Biochemist: The target is a bacterial transcriptional regulator: MKAIIEVKRRGSVFNPARKQIAEAGRGRTPDYRLSFESARTLFAELTPARLDLLNTLRGLGPSSVYALAKAAGRNYSNVHTDIARLTELGLVDRNEDDTVEVKFNAVEIRMALEQAA

The starting nanobody, numbered sequentially, is: QVQLVESGGGLVQPGGSLRLSCAASGFTLSDYNMGWFRQDPGKEREFVAALAASGGAYAYADSVKGRFTISRDNAKNTLYLQMNNPKPEDTAVYYCARIRKGSNIFRPSSVDYWGQGTQVTVSS

Folding the sequences together gives this model.
């Protein structure tokens, strides 16, 4: 299962969306798709440190935020903040026992470029 | 006191359009992640769309992607859901939702305030 991160303006209804609609209607498996208006807003949220943290957490499996911070070699308060934002965006799952985990085996960042004139 | 009041529901024909509004009071709408959820009778509420507090990140359920657009007007403290090309499967009660800070924008369990709901019926 992949997390799809897109740079895409809100409200686009043109040809790429038509293909995606047709493909999405087949699988029944919900993809985690998160879209950003611009590359600037995407990387303001998904910083290199946060992306590295996703990978570390994926490797650990379900972990406390304390254990994750230790494994990442990072300050607990900063990791707690990063995990809170990643959880809001749906990239991290929080379990009933307060462990956190990443269920994706890949994160893909996609940006369609303008058509040439 | 936090209130979310939906409006704009009703009967719409397939291929038509409808715009839902959610007037927020008691808080600044742009300080919170906000969402639209919907519910058929006897079923769980399901995610439709979300807009991050910053306004730069958003998500749609696959079933509505390319047809529905979430937006907001900060001056009116109002959230919108533009529903284009609705299908009979989109018939449901639609709820405006404020999402608890730090909580997953996709889950109904993350919502700390719900609106009363507005019925949307798409004729077959």
């Amino acid at each position: 299962m992949k997390a799809i991160i897109e740079v895409k303006r809100r409200g686009s209804v043109f040809n790429p969306a038509r293909k995606q609609i047709a493909e999405a209607g087949r699988g029944r498996t919900p993809d985690y798709r998160l879209s950003f208006e611009s590359a600037r807003t995407l990387f303001a949220e998904l910083t290199p440190a946060r992306l590295d943290l996703l990978n570390t957490l994926r490797g650990l499996g379900p972990s406390s935020v304390y254990a994750l911070a230790k494994a990442a070699g990072r300050n607990y308060s900063n990791v707690h903040t990063d995990i809170a934002r990643l959880t809001e965006l749906g990239l991290v799952d929080r379990n009933e026992d307060d462990t956190v985990e990443v269920k994706f085996n890949a994160v893909e960042i996609r940006m369609a470029l303008e058509q040439a004139a | 006191q936090v209130q979310l009041v939906e409006s704009g529901g009703g009967l719409v024909q397939p291929g038509g359009s409808l715009r839902l509004s959610c007037a927020a009071s008691g808080f600044t709408l742009s300080d919170y992640n906000m969402g639209w959820f919907r519910q058929d009778p006897g079923k769980e509420r399901e995610f439709v769309a979300a807009l991050a507090a910053s306004g730069g990140a958003y998500a749609y359920a696959d079933s509505v992607k390319g047809r529905f657009t979430i937006s907001r007007d900060n001056a009116k403290n109002t959230l919108y859901l533009q529903m284009n090309n609705p299908k009979p499967e989109d018939t449901a009660v639609y709820y405006c939702a404020r999402i608890r800070k730090g909580s997953n924008i996709f889950r109904p369990s993350s919502v700390d305030y719900w609106g009363q709901g507005t019925q949307v019926t798409v004729s077959s």

Structural biologist: All structures here are computer models, and the effects on binding are predicted from them rather than measured.

Biochemist: What does G55->I + I105->V + F106->R do to the binder?

Structural biologist: The combination is predicted to be helpful and becomes the running best. In CDR2, I55 packs against target E45, R85 and L89, whereas glycine made little contact. In CDR3, V105 gives up a backbone hydrogen bond to target E88. F106 only rested on target G90, but R106 also hydrogen-bonds to that backbone, reaches target Y32 and F104, and forms a salt bridge with target D93. The pose shifts, and this variant alone cannot divide the credit.

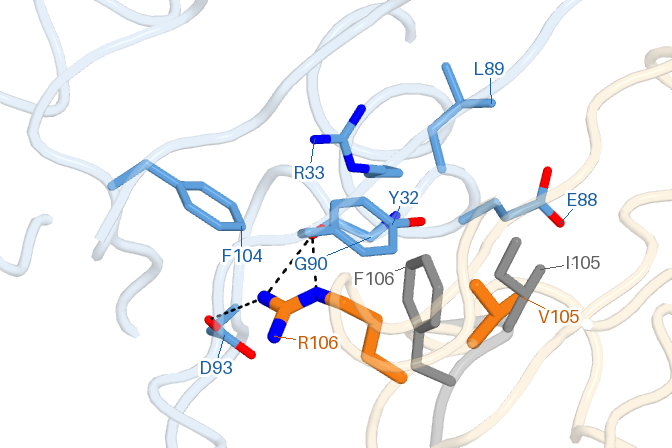
F106->R and I105->V near target Y32, G90, D93 and F104, with old side chains gray, new ones orange and target residues blue. Dashes in these pictures mark polar contacts in a single prediction; the text goes by what most predictions agree on, which may be fewer bonds.

Biochemist: Building on that, what about A59->I in CDR2?

Structural biologist: It is predicted to be very harmful, so A59 stays. Alanine sits against target Y32, and isoleucine adds target L34, but the binder moves, breaking the backbone hydrogen bonds from its Y60 and D62 to target R33 and D31. The branched side chain probably needs too much room.

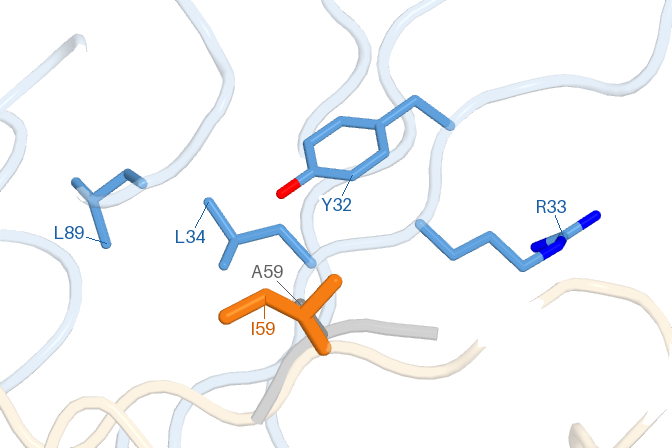
A59->I with target Y32, R33, L34 and L89.

Biochemist: And S103->G in CDR3?

Structural biologist: This mutation is predicted to be helpful and joins the running best. Both residues only graze target T87 and E88, so contacts don't explain it. Glycine may let the loop bend more easily.

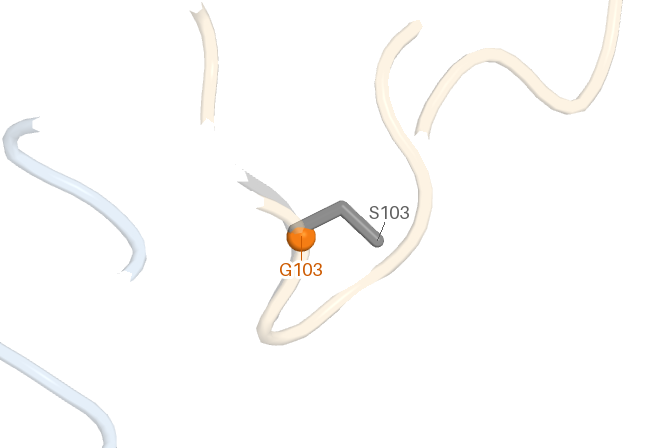
S103->G, with no target residue near enough to draw.

Biochemist: How does G56->R in CDR2 fare?

Structural biologist: It is predicted to be harmful, and G56 remains. Glycine only skims the target, while arginine gains a salt bridge and a backbone hydrogen bond with target E37. However, binder Y58 loses its hold on that same glutamate. An exposed charge pair may not repay the cost of replacing a flexible glycine.

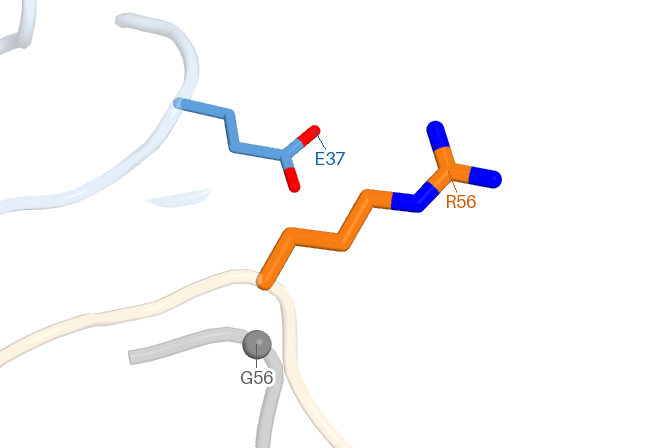
G56->R beside target E37.

Biochemist: What happens with the reversal R106->F?

Structural biologist: Going back is predicted to be very harmful. Phenylalanine still lies against target Y32 and G90, but loses the hydrogen bond to G90, the salt bridge to D93 and the contact with F104, and the pose changes. This isolates binder R106 as important to the running best.

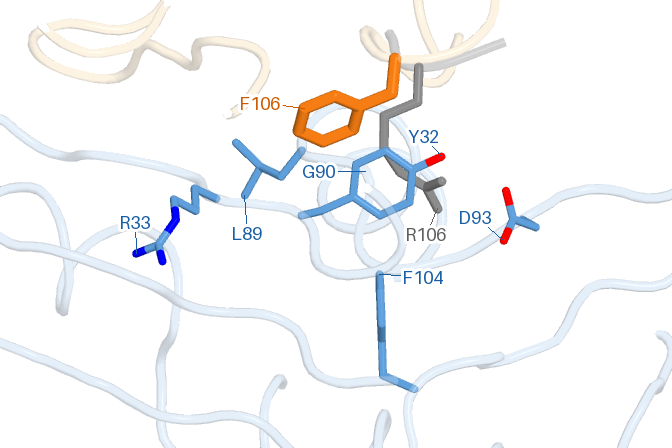
R106->F among target Y32, G90, D93 and F104.

Biochemist: And R106->N?

Structural biologist: That too is predicted to be very harmful. Asparagine keeps the contact with target Y32 and the bond to the target's G90 backbone, yet misses D93 and F104. Polarity without length or charge seems insufficient, so R106 stays.

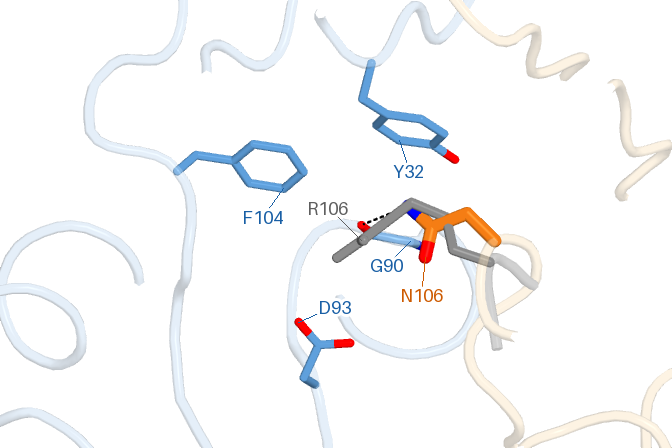
R106->N with target Y32, G90, D93 and F104.

Biochemist: What about its neighbor, R107->Y?

Structural biologist: The swap is predicted to be harmful and is dropped. Tyrosine touches and hydrogen-bonds to target D93, replacing arginine's salt bridge, while binder R106 slips off target F104. The charge pair apparently outweighs any repulsion between arginine and nearby target K103.

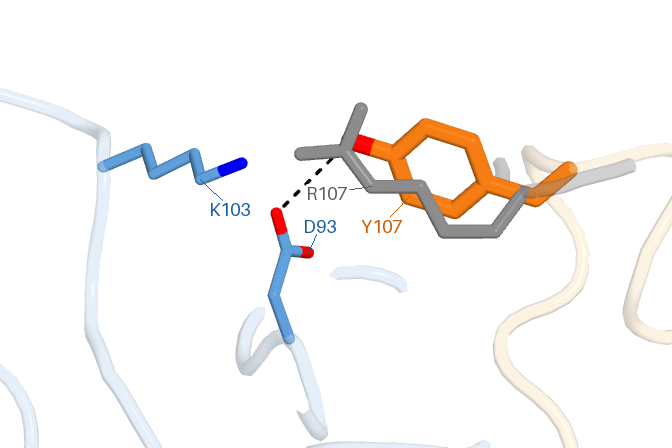
R107->Y near target D93 and K103.

Biochemist: What does G102->I do in that loop?

Structural biologist: It is predicted to be harmful, so glycine stays. The G102 backbone hydrogen-bonds to target E88, whereas isoleucine merely leans on it. A greasy contact is probably poor compensation beside a charged side chain.

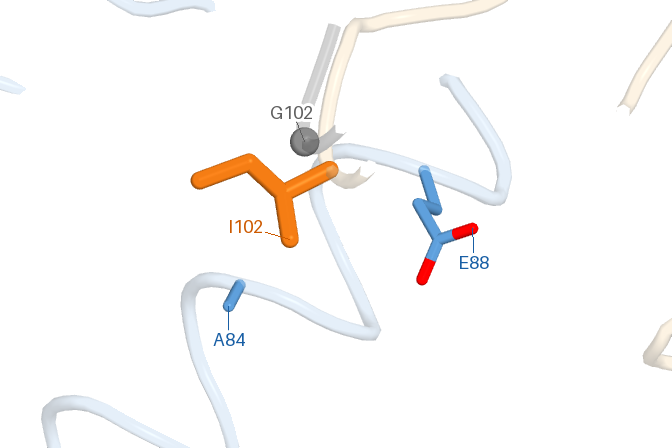
G102->I beside target A84 and E88.

Biochemist: How about R106->K?

Structural biologist: Lysine is predicted to be harmful, though less so than phenylalanine or asparagine. On the target it keeps Y32, the G90 hydrogen bond and the D93 salt bridge, but no longer packs against G90 or F104. Charge seems to supply part of the benefit, and arginine's broad, flat tip may supply the rest. R106 is retained.

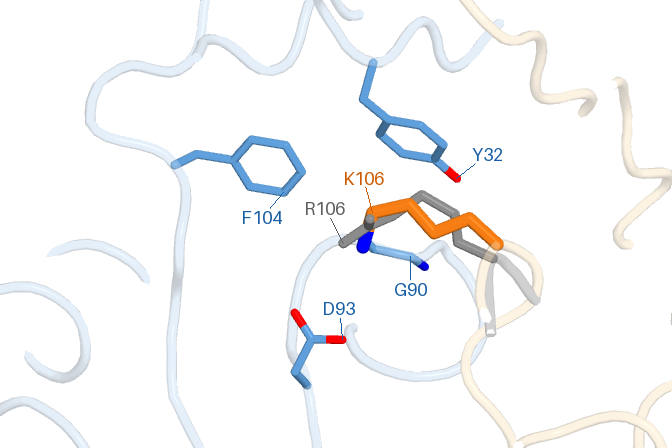
R106->K with target Y32, G90, D93 and F104.

Biochemist: And V105->H next door?

Structural biologist: This variant is predicted to be harmful and is set aside. Valine only brushes the target, while histidine hydrogen-bonds to target Y32 and the E88 backbone and presses on L89. Meanwhile, binder F47 and I55 lose their packing on target Y32 and L89, respectively. The local gains may come at the expense of the wider fit.

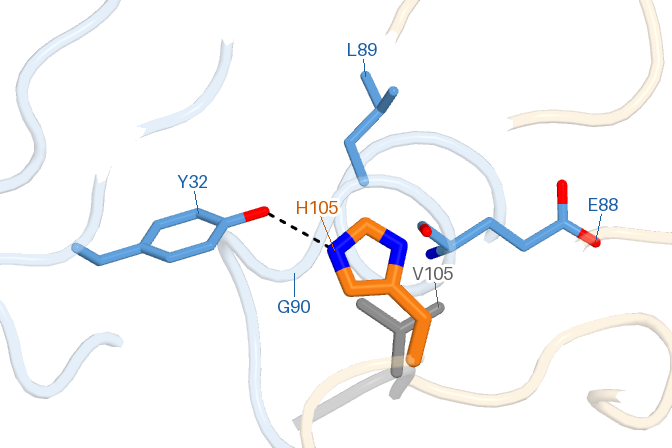
V105->H among target Y32, E88, L89 and G90.

Biochemist: Back in CDR2, what about Y58->V?

Structural biologist: It is predicted to be harmless, with no real gain, so the running best keeps Y58. Valine loses tyrosine's contacts with target E37 but preserves the backbone hydrogen bond with target S35, and binder A59 picks up target L34. The backbone may matter more than the ring here.

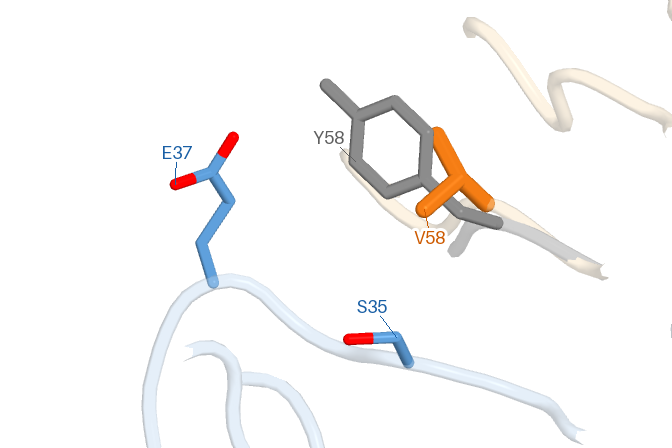
Y58->V near target S35 and E37.

Biochemist: What comes of S54->Y + G56->Y + N104->D?

Structural biologist: Together they are predicted to be very harmful, and none is kept. Beforehand, binder S54 and G56 make little contact, while N104 rests on target T87 and G90 and hydrogen-bonds to target D93 and the V92 backbone. The variant cannot be placed reliably, so its contacts are unknown. Aspartate might repel D93, or the tyrosines might crowd CDR2.

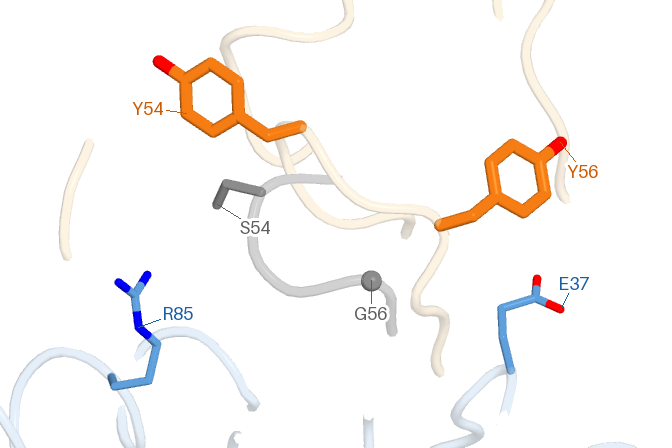
G56->Y and S54->Y, laid onto the earlier design's pose, with target E37 and R85.

Biochemist: And N104->W alone?

Structural biologist: Tryptophan is predicted to be very harmful and is rejected. Again no dependable pose emerges. Its large ring probably cannot fit where asparagine bonds to target V92 and D93.

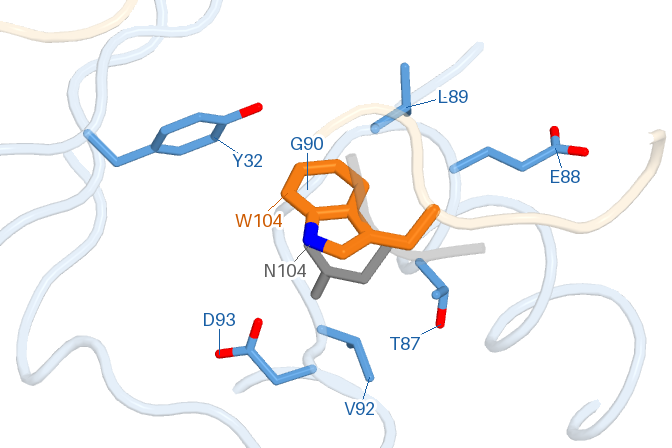
N104->W with target T87, G90, V92 and D93.

Biochemist: How does V105->E turn out?

Structural biologist: It is predicted to be very harmful, leaving V105 in place. Unlike the lightly touching valine, glutamate hydrogen-bonds to target Y32 and packs against target L89. But the binder shifts, and its I55 loses target R85. A negative charge may be unwelcome between that leucine and the target's acidic E88.

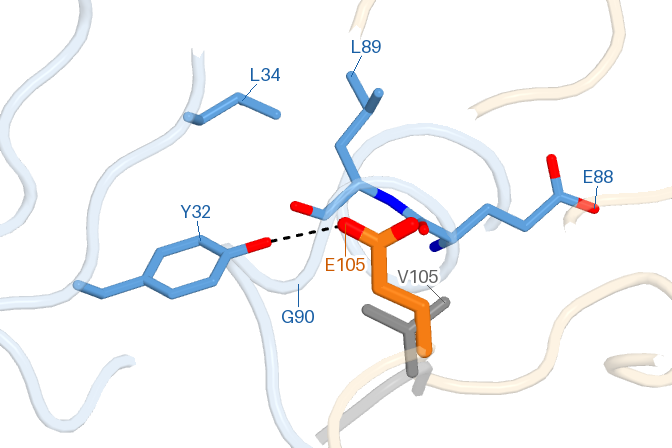
V105->E near target Y32, L34, E88 and L89.

Biochemist: What about N104->T?

Structural biologist: Threonine is predicted to be harmful, so N104 stays. It bonds to the backbone of target V92 and R94, but gives up asparagine's hydrogen bond to D93 and contact with T87. Binder G102 also loses its bond to target E88, suggesting that the branched residue unsettles the loop.

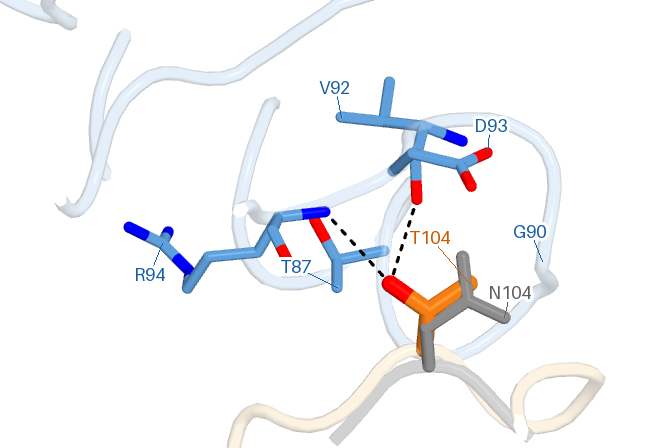
N104->T among target T87, G90, V92, D93 and R94.

Biochemist: And A52->F in CDR2?

Structural biologist: This is predicted to be very helpful and enters the running best. Alanine has no consistent contact, whereas phenylalanine reaches target L34 and L89, probably covering a hydrophobic patch. Binder I55 lets go of target R85 and L89, but binder G56 gains a backbone bond with target E37, and binder Y58 trades its E37 hydrogen bond for contacts with target K8 and R10.

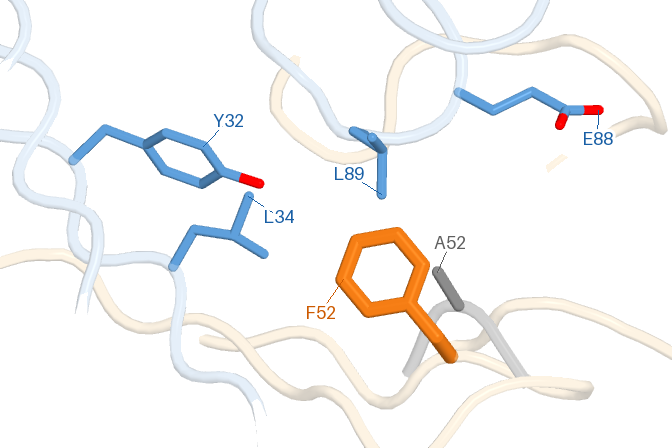
A52->F with target Y32, L34, E88 and L89.

Biochemist: What does A59->H + N104->A + V105->F do?

Structural biologist: The trio is predicted to be very harmful and is discarded. H59 trades target L34 for R33, and F105 gains packing on target Y32, L89 and G90, but A104 forfeits the hydrogen bonds to target V92 and D93. The pose moves, and binder G56 and Y60 lose their backbone bonds to the target. No single mutation can be blamed.

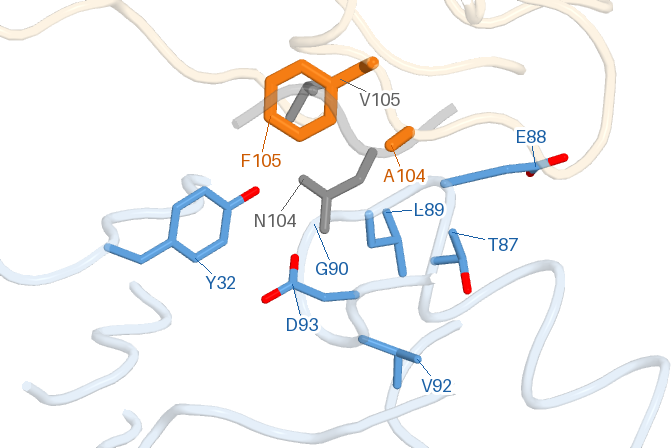
V105->F and N104->A near target Y32, L89, G90, V92 and D93.

Biochemist: Which design is best overall?

Structural biologist: The one carrying A52->F + G55->I + S103->G + I105->V + F106->R. It has a confidently modelled interface and is predicted to bind far better than the start: QVQLVESGGGLVQPGGSLRLSCAASGFTLSDYNMGWFRQDPGKEREFVAALFASIGAYAYADSVKGRFTISRDNAKNTLYLQMNNPKPEDTAVYYCARIRKGGNVRRPSSVDYWGQGTQVTVSS

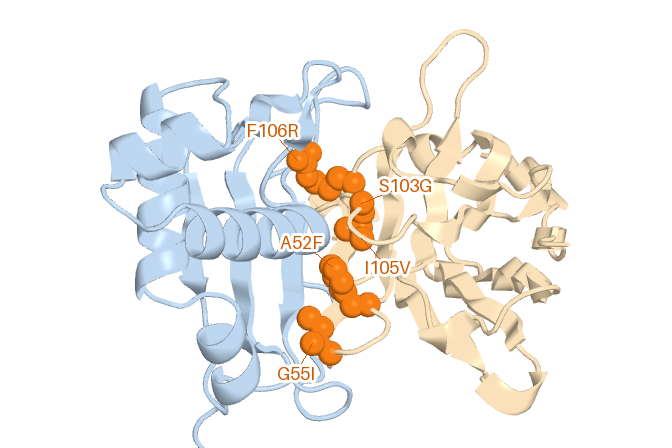
The final complex, with the target pale blue, the binder pale orange and side chains that differ from the start as orange spheres.

Biochemist: So what does this target want from a binder?

Structural biologist: The predictions favor a CDR3 that surrounds target D93, with asparagine at 104 for hydrogen bonds and arginines at 106 and 107 for salt bridges. In CDR2, they favor a hydrophobic ring at 52 over target L34 and L89. Binder G56, Y58, Y60 and D62 pair backbone to backbone with target E37, S35, R33 and D31, and a small residue at 59 appears to protect that pairing, while 58 tolerates valine. The framework adds F47 against target Y32, and D40 and E46 against target R26.

They also favor glycine at binder 56, 102 and 103, and valine over histidine or glutamate at 105. They disfavor bulk at 59 or 104, loss of positive charge at 106 or 107, and new local contacts that disturb the fit elsewhere.